Side-chain recognition between a nanobody and a bacterial CdiI immunity protein

The surface covered by the nanobody combined a helical face, bearing acidic and hydrophobic side chains, with an adjoining loop that presented phenylalanine and proline. It belonged to a bacterial CdiI immunity protein domain-containing protein.

Target sequence: MKTLADMTFEYIWLMMFGDEDQIAPDYAVQLQESLSLYFNEMTSAEKSALSQAAERARDFLLADPDENGFTPQALVSNEQREMLDAFISGEAFESFL

Starting nanobody (VHH) sequence: ELQLVESGGGLVQAGGSLTVSCAASGRTFSNFFLGWSRQAPGKERELVAGIAGDDRTEYADSVKGRFTISRDNAKNTLYLQMNSLKPEDTAMYYCAALDLFLFSSGDRSDNLYWGQGTQVTVSG

Predicted structure:
């Protein structure tokens, strides 16, 4: 389930935070609004897997600088951090926006 | 495959200005976290400036107010404008790009790209 959860989280991330040149904003909003239909049908195991995927994404994005000095952690927006926290806590499955 | 090539380095006097560039080929920048790191002799490489896909920027305290990062997606090019240069800014400057597409399926080394660097030397 790990790979499917990682893929799912990354596609949600792209829909929410992708460049407008890549995904039209109106279309991205429609896709995001449809997520509640899927979340309502997910099992506890599926929700847990998606929360763990969000935890892995947080660890990737907020990692300390490596030996080459690069990290995106300062560039992760408050909105992006809130999305990560919501999926990690499970709040996203109750009222996704 | 994404390839990054820095240019624009050189010798400049203290108080002067210089712009370094990073041209990308193979892929576009649109979903990348982009940045400039530098490495002075005998020191570890440090992140100097970064820019997100929505053009939010961050700077190391040591360069804040003096350096400006920017990008031109049409030219697939990242820039660092360096003003009020100091001798301690002398370093090899490296362009970095972190691919945020499918990022959690691998480790950061699979998604992180570096250029070969351009030397900036500040005399005086």
């Amino acid at each position: 389930m790990k790979t499917l959860a990682d893929m799912t989280f990354e596609y949600i991330w792209l829909m929410m935070f992708g460049d407008e040149d890549q995904i039209a904003p109106d279309y991205a909003v429609q896709l995001q609004e449809s997520l509640s239909l899927y979340f309502n049908e997910m099992t506890s195991a599926e929700k847990s897997a998606l929360s763990q995927a969000a935890e892995r994404a947080r660890d990737f994005l907020l990692a300390d600088p490596d030996e080459n000095g690069f990290t995106p952690q300062a560039l992760v927006s408050n909105e992006q951090r809130e999305m990560l926290d919501a999926f990690i806590s499970g709040e996203a499955f109750e009222s996704f926006l | 495959e994404l390839q990054l090539v820095e240019s624009g380095g050189g010798l400049v006097q203290a108080g002067g200005s210089l712009t370094v560039s990073c041209a990308a080929s193979g892929r576009t920048f649109s979903n990348f976290f982009l940045g400039w790191s530098r490495q002075a002799p005998g020191k570890e490489r440090e992140l100097v400036a970064g820019i997100a896909g929505d053009d939010r920027t961050e700077y190391a305290d040591s360069v804040k107010g003096r350096f400006t990062i920017s990008r031109d997606n049409a030219k697939n090019t990242l820039y660092l404008q360096m003003n009020s240069l100091k001798p301690e800014d002398t370093a090899m400057y490296y362009c970095a790009a972190l691919d945020l597409f499918l990022f959690s399926s691998g480790d950061r080394s699979d998604n992180l790209y570096w250029g070969q660097g351009t030397q900036v030397t500040v005399s005086g």

Every structure here was predicted, and every binding outcome was inferred from those models rather than measured. Residues are numbered sequentially along each chain, without an antibody scheme. Each mutant was compared with its parent, the best design at that point, and replaced it only if predicted to bind better.

1. Leu100→His altered a CDR3 residue that grazed the target's Phe60 and Leu61. The mutant's predicted affinity was maintained. Histidine instead brushed target Glu10, Trp13 and Leu14, while binder Ser104 lost its hydrogen bonds to Glu10 and binder Arg56 gained one to target Gln80. Gains and losses may have cancelled.

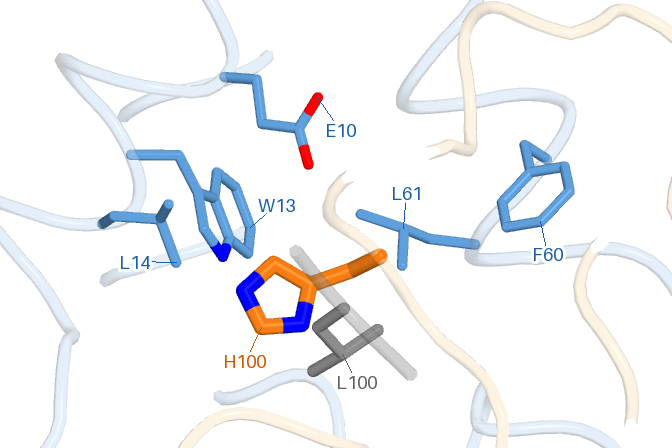
Leu100→His, with the old side chain gray, the new one orange, and target Glu10, Trp13, Leu14, Phe60 and Leu61 blue. Only one of the repeated predictions is pictured each time, with dashes for its possible hydrogen bonds; the description keeps to bonds found in a majority of the models.

2. Gly50→Arg and Arg56→Asn in CDR2 accompanied Ser105→Glu in CDR3. Gly50 had grazed target Leu75, Arg56 had hydrogen-bonded to the Leu75 backbone and touched target Ser77, and Ser105 had brushed target Glu10. Modelled binding was weaker than the parent's. The mutant could not be placed reliably, so no contacts explained the loss.

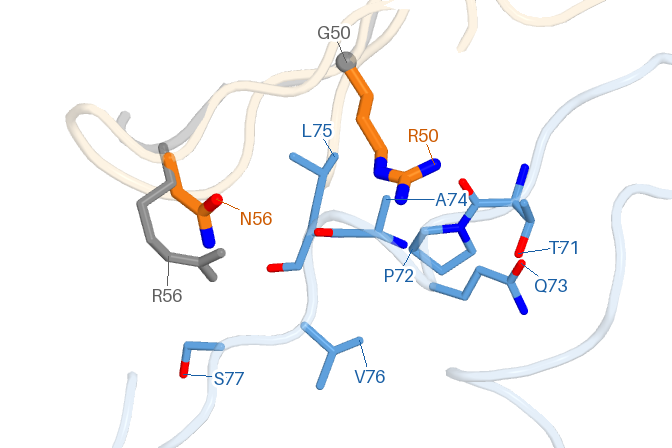
Gly50→Arg and Arg56→Asn, laid onto the parent's pose beside target Thr71 through Ser77.

3. Phe33→Tyr added a hydroxyl to a CDR1 ring resting against target Pro72, Leu75 and Val76. Binding was expected to hold. Tyrosine kept Pro72 and Leu75, suggesting that the shared aromatic ring supplied the useful packing.

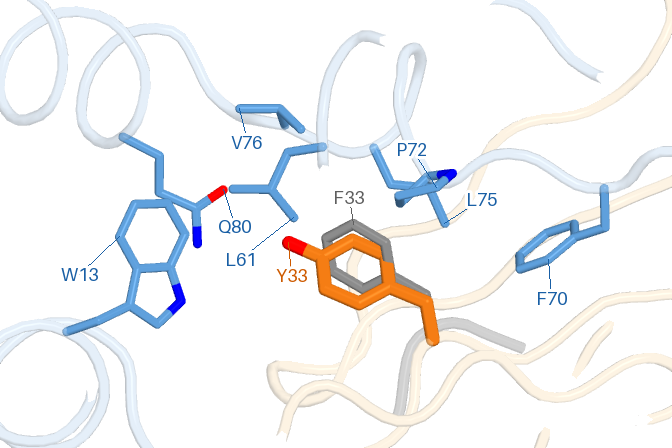
Phe33→Tyr beside target Pro72, Leu75 and Val76.

4. Asn31→Thr changed a CDR1 residue in marginal contact with target Gly18, Asp19 and Gln22. Computed affinity stayed about level. Threonine made no persistent contact, but in this parent there was apparently little to lose.

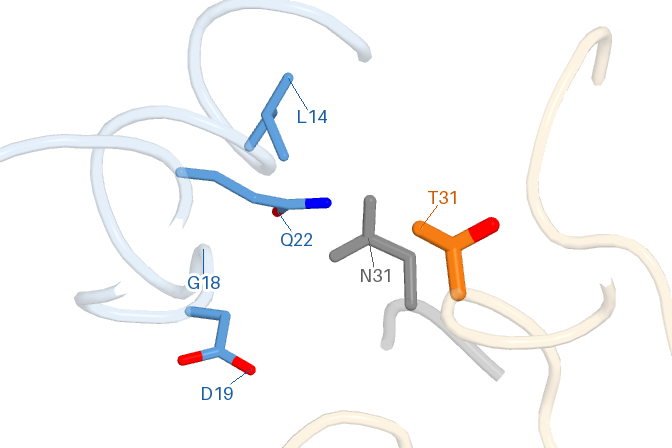
Asn31→Thr near target Gly18, Asp19 and Gln22.

5. Phe103→Ile replaced a CDR3 ring lying against Glu10, Trp13, Ala57, Phe60 and Leu61 of the target helices. Predicted binding was far stronger than the parent's, and the mutant became the new parent. Isoleucine retained the hydrophobic contacts and the backbone hydrogen bond to Glu10, while binder Ser104 gained hydrogen bonds to target Asp6 and contact with target Ala53. The smaller side chain probably let the loop seat more closely.

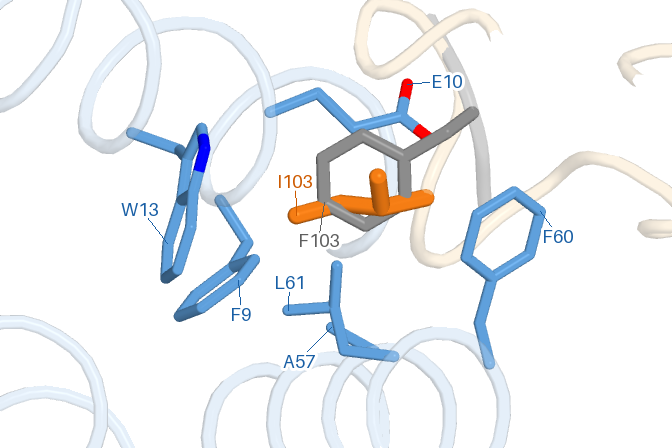
Phe103→Ile among target Glu10, Trp13, Ala57, Phe60 and Leu61.

6. Arg108→Phe exchanged a CDR3 arginine that lay against target Phe60 and Ala63 and hydrogen-bonded to the Ala63 backbone. The model expected binding to fall. The ring touched target Phe60 and Pro72, which apparently did not repay the lost interactions with Ala63.

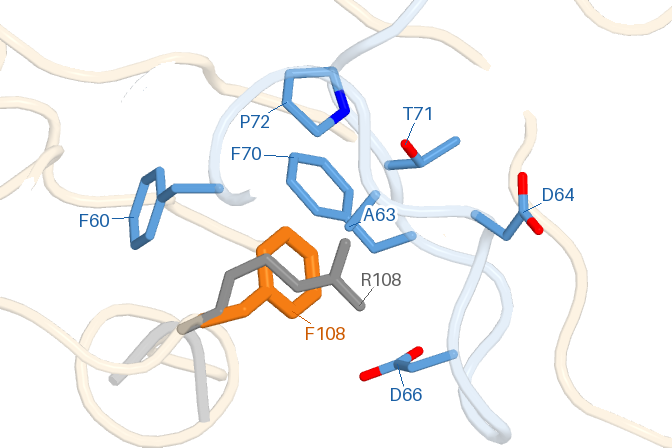
Arg108→Phe beside target Phe60, Ala63 and Pro72.

7. Ala52→Met in CDR2 came with Leu102→Tyr and Asp107→Lys in CDR3. On the target, Ala52 had contacted Leu75, Leu102 had contacted Glu10, and Asp107 had grazed Phe60. Predicted affinity increased, and all three were carried forward. Methionine reached target Pro72 as well as Leu75, whereas the tyrosine and lysine made only glancing contacts. Binder Phe33 gained target Phe70 and Thr71 but left Val76. Better packing around the target loop was plausible, although no single substitution could be credited.

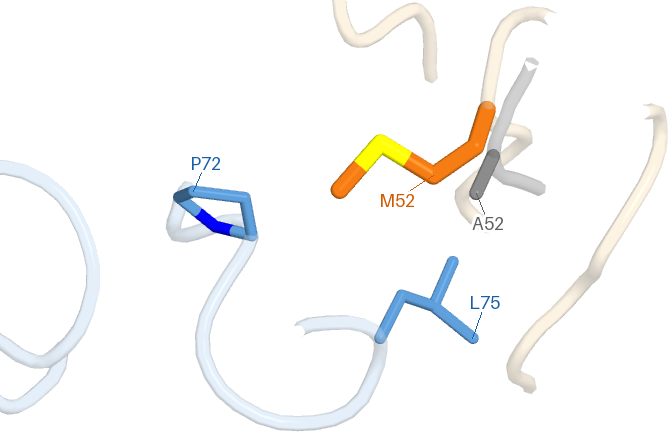
Ala52→Met beside target Pro72 and Leu75.

8. Ile103→Val shortened the CDR3 side chain lodged among target Trp13, Ala57, Phe60 and Leu61. This mutant's computed binding was weaker than the parent's. Valine made a backbone hydrogen bond to target Glu10 but no longer reached Trp13 or Leu61. The site seemed to prefer a size between valine and phenylalanine.

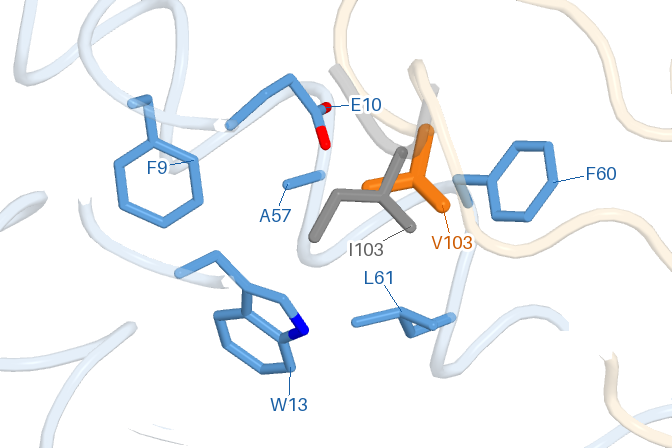
Ile103→Val among target Trp13, Ala57, Phe60 and Leu61.

9. Phe33→Asn put a small amide in place of the CDR1 ring covering target Phe70, Thr71, Pro72 and Leu75. Binding was expected to fall sharply. Asparagine hydrogen-bonded to target Gln80 and the Leu75 backbone, the pose shifted, and binder Leu47 left Phe70. The ring had probably helped hold the nanobody in register.

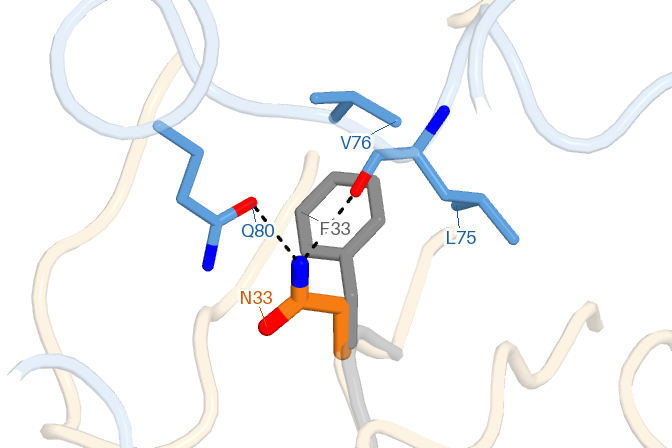
Phe33→Asn near target Leu75, Val76 and Gln80, with the parent laid onto the new pose.

10. Arg108→Phe recurred in the current parent, where the arginine contacted target Phe60, Ala63 and Thr71 and hydrogen-bonded to Thr71 and the backbones of Phe60 and Phe70. Modelled affinity increased, and the substitution was kept. The ring met target Phe60, Ala63, Asn68 and Pro72, and binder Ser37 gained a hydrogen bond to the backbone of target Gly69. The three substitutions adopted since mutant 6 had apparently allowed the same ring a fuller fit.

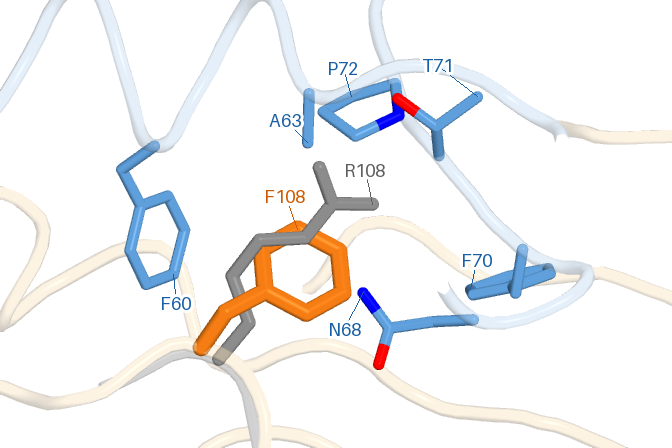
Arg108→Phe among target Phe60, Ala63, Asn68 and Pro72.

11. Phe33→Val substituted a branched aliphatic group for the CDR1 ring on target Phe70, Thr71 and Pro72. Predicted binding was far weaker than the parent's. Valine kept Phe70 and Pro72 but lost Thr71. Taken with tyrosine and asparagine, this suggested a need for a broad aromatic face, beyond hydrophobicity alone.

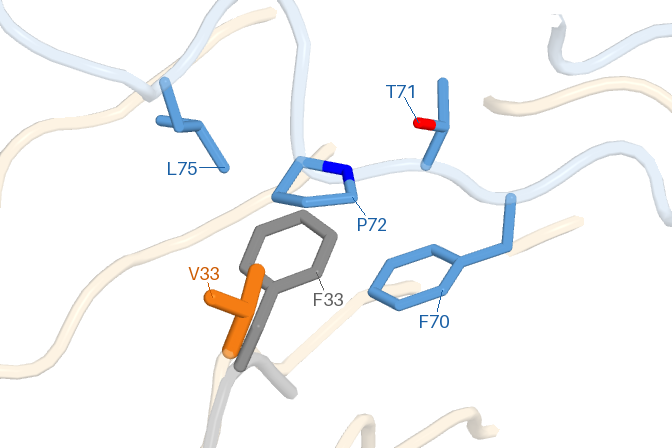
Phe33→Val beside target Phe70, Thr71 and Pro72.

12. Ser104→Thr added a methyl to a CDR3 residue that hydrogen-bonded to target Asp6 and Glu10 and sat against Ala53 and Ala57. The model expected binding to fall. Threonine kept these partners and reached target Phe9, but lost the hydrogen bond to the Asp6 side chain, while binder Phe101 left target Tyr11. The methyl may have crowded a closely fitted polar site.

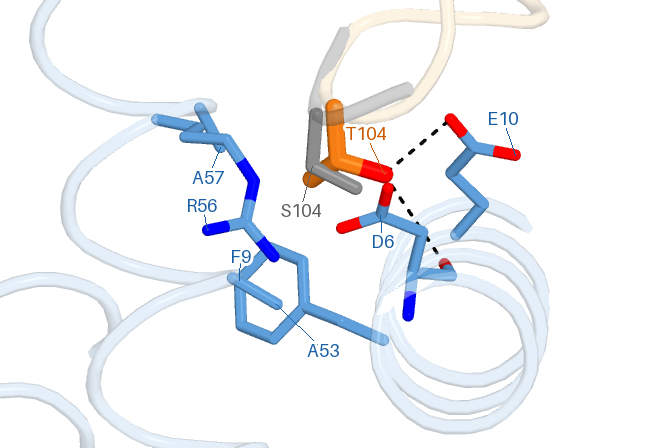
Ser104→Thr among target Asp6, Phe9, Glu10, Ala53 and Ala57.

13. Asn31→Thr returned in a parent whose CDR1 asparagine now formed hydrogen bonds with target Asp19. Computed affinity decreased. Threonine again found no lasting partner, and binder Phe108 lost target Pro72. Unlike in mutant 4, the substitution removed established bonds, which probably explained its cost.

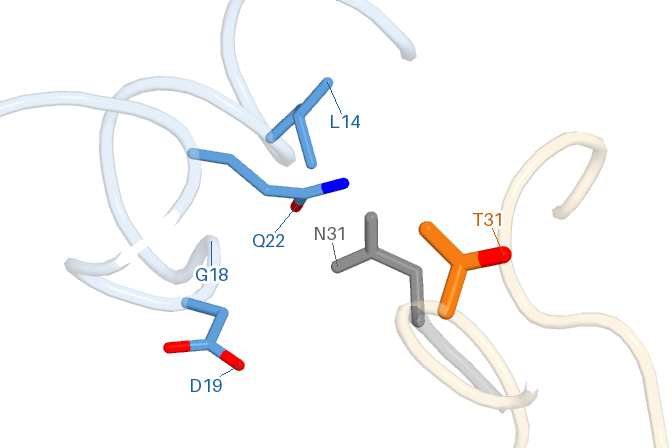
Asn31→Thr near target Gly18, Asp19 and Gln22.

14. Gly53→Asn added a side chain where CDR2 skimmed target Asp19. Modelled binding was on par with the parent's. Asparagine only brushed target Phe17 and Gly18, suggesting spare room at this edge. Binder Leu98 lost target Phe70, and binder Ile103 its backbone bond to target Glu10, without evident penalty.

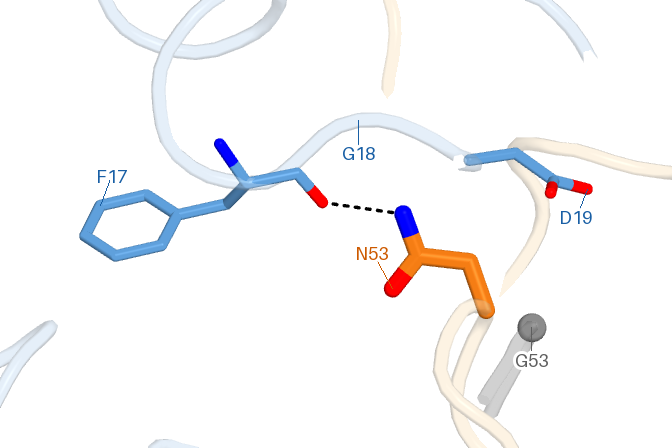
Gly53→Asn near target Phe17, Gly18 and Asp19.

15. Asp54→Asn and Glu58→Asp in CDR2 were combined with Ser104→Thr. Asp54 had lacked a regular partner, Glu58 had rested on target Ala74 and Leu75, and Ser104 had bonded to target Asp6 and Glu10. Binding was expected to fall steeply. Asn54 grazed target Asp19, Asp58 kept only Leu75, and Thr104 retained the serine's hydrogen bonds. Binder Ser37 and Phe108 lost target Gly69 and Asn68, respectively. A loosened hold on that loop may have added to threonine's cost, but the contributions could not be separated.

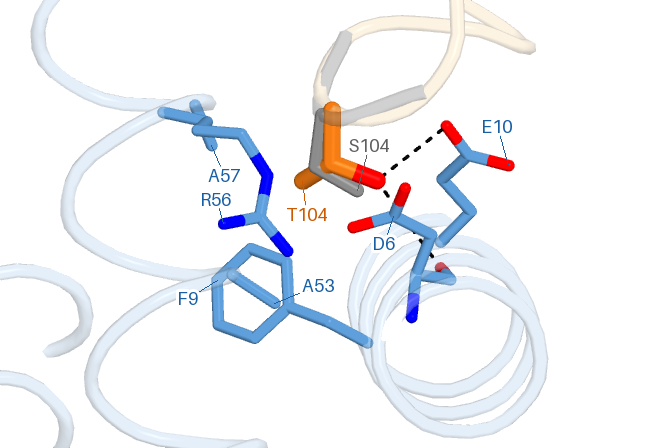
Ser104→Thr beside target Asp6, Phe9, Glu10, Ala53 and Ala57.

16. Phe101→Gly removed a CDR3 ring that leaned on target Tyr11 and Leu14. Predicted affinity decreased greatly. No dependable pose emerged, so lost hydrophobic packing and a more flexible CDR3 remained only possible explanations.

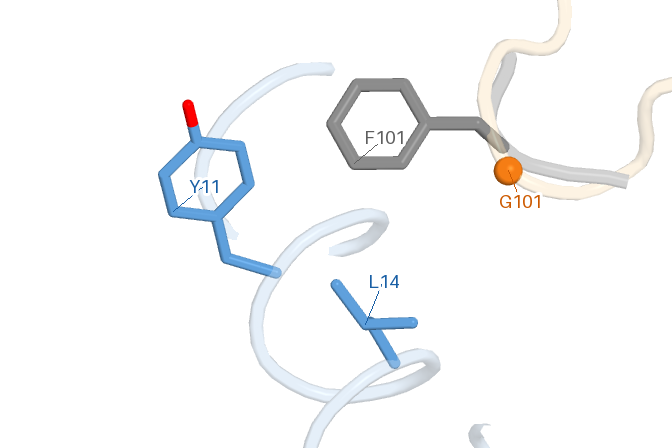
Phe101→Gly, laid onto the parent's pose beside target Tyr11 and Leu14.

17. Ala96→Met enlarged a residue at the base of CDR3 that touched target Phe70. Computed binding was weaker than the parent's. Methionine still met Phe70, but binder Ser37 lost its bond to target Gly69 and binder Phe108 left target Asn68. The added bulk probably nudged the target loop away.

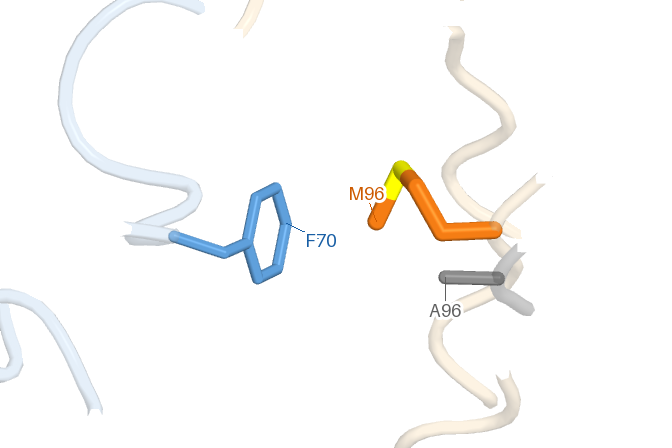
Ala96→Met beside target Phe70.

18. Gly35→Gln introduced a long polar side chain where CDR1 grazed target Phe70. The model expected a large fall in binding. Glutamine lay against Phe70, while binder Leu47 lost that ring, Ser37 lost target Gly69, and Phe101 lost target Tyr11. Glycine had probably left space that the target's ring needed.

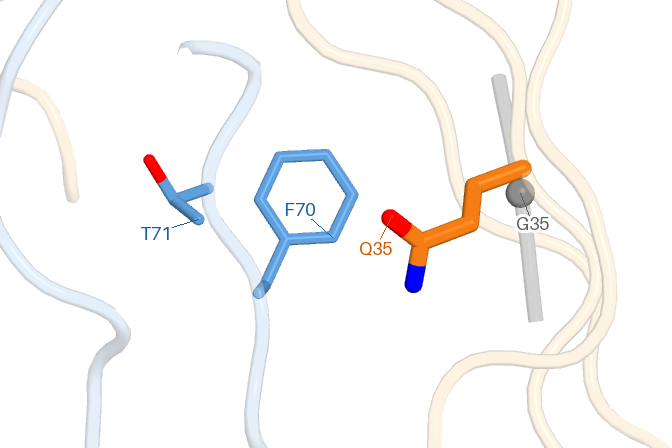
Gly35→Gln beside target Phe70 and Thr71.

19. Arg56→Ile replaced the CDR2 arginine that lay along target Leu75 and hydrogen-bonded to its backbone. Modelled affinity decreased. Isoleucine only skimmed Leu75, and binder Phe33, Ser37 and Phe108 each lost a contact with the target loop. A shorter side chain without a hydrogen-bond donor seemed unable to secure this edge.

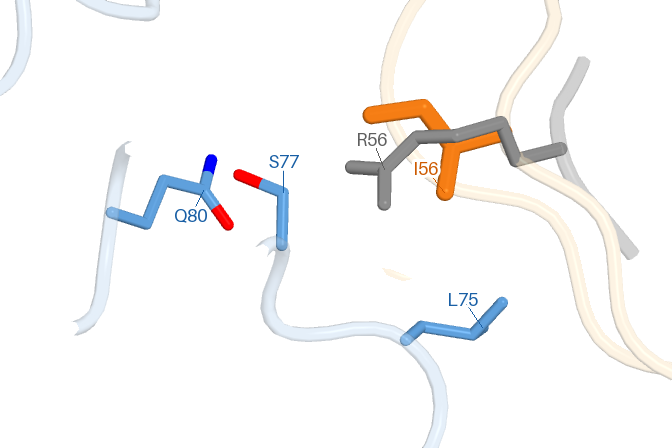
Arg56→Ile near target Leu75, Ser77 and Gln80.

The best design overall was mutant 10, which carried Ala52→Met, Leu102→Tyr, Phe103→Ile, Asp107→Lys and Arg108→Phe. It was predicted to bind far better than the starting nanobody, and its interface was modelled with confidence.

Final sequence: ELQLVESGGGLVQAGGSLTVSCAASGRTFSNFFLGWSRQAPGKERELVAGIMGDDRTEYADSVKGRFTISRDNAKNTLYLQMNSLKPEDTAMYYCAALDLFYISSGKFSDNLYWGQGTQVTVSG

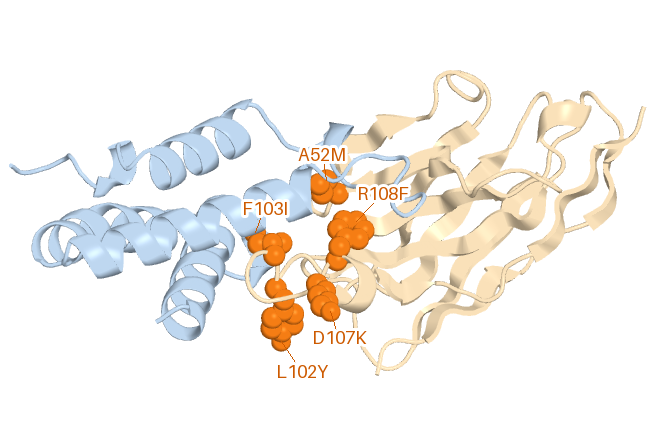
The final complex, with the target pale blue, the binder pale orange, and side chains that differ from the start as orange spheres.

On the target's helices, the predictions favored a closely sized CDR3. Binder position 103 did best with isoleucine, rather than phenylalanine or valine, against target Trp13, Ala57, Phe60 and Leu61. Position 104 preferred serine to threonine beside target Asp6 and Glu10, and position 101 preferred phenylalanine to glycine over target Tyr11 and Leu14.

Along the target's stretch from Asn68 to Leu75, they favored an aromatic ring at binder position 33, arginine at 56 to reach the Leu75 backbone, and phenylalanine at 108, though only once Met52, Tyr102 and Lys107 had arrived as a group. Binder Asn31 was worth keeping once it engaged target Asp19. The predictions argued against shrinking the hydrophobic anchors, removing those hydrogen bonds, or adding bulk at binder Gly35 and Ala96, where small residues appeared to leave room for the target's Phe70.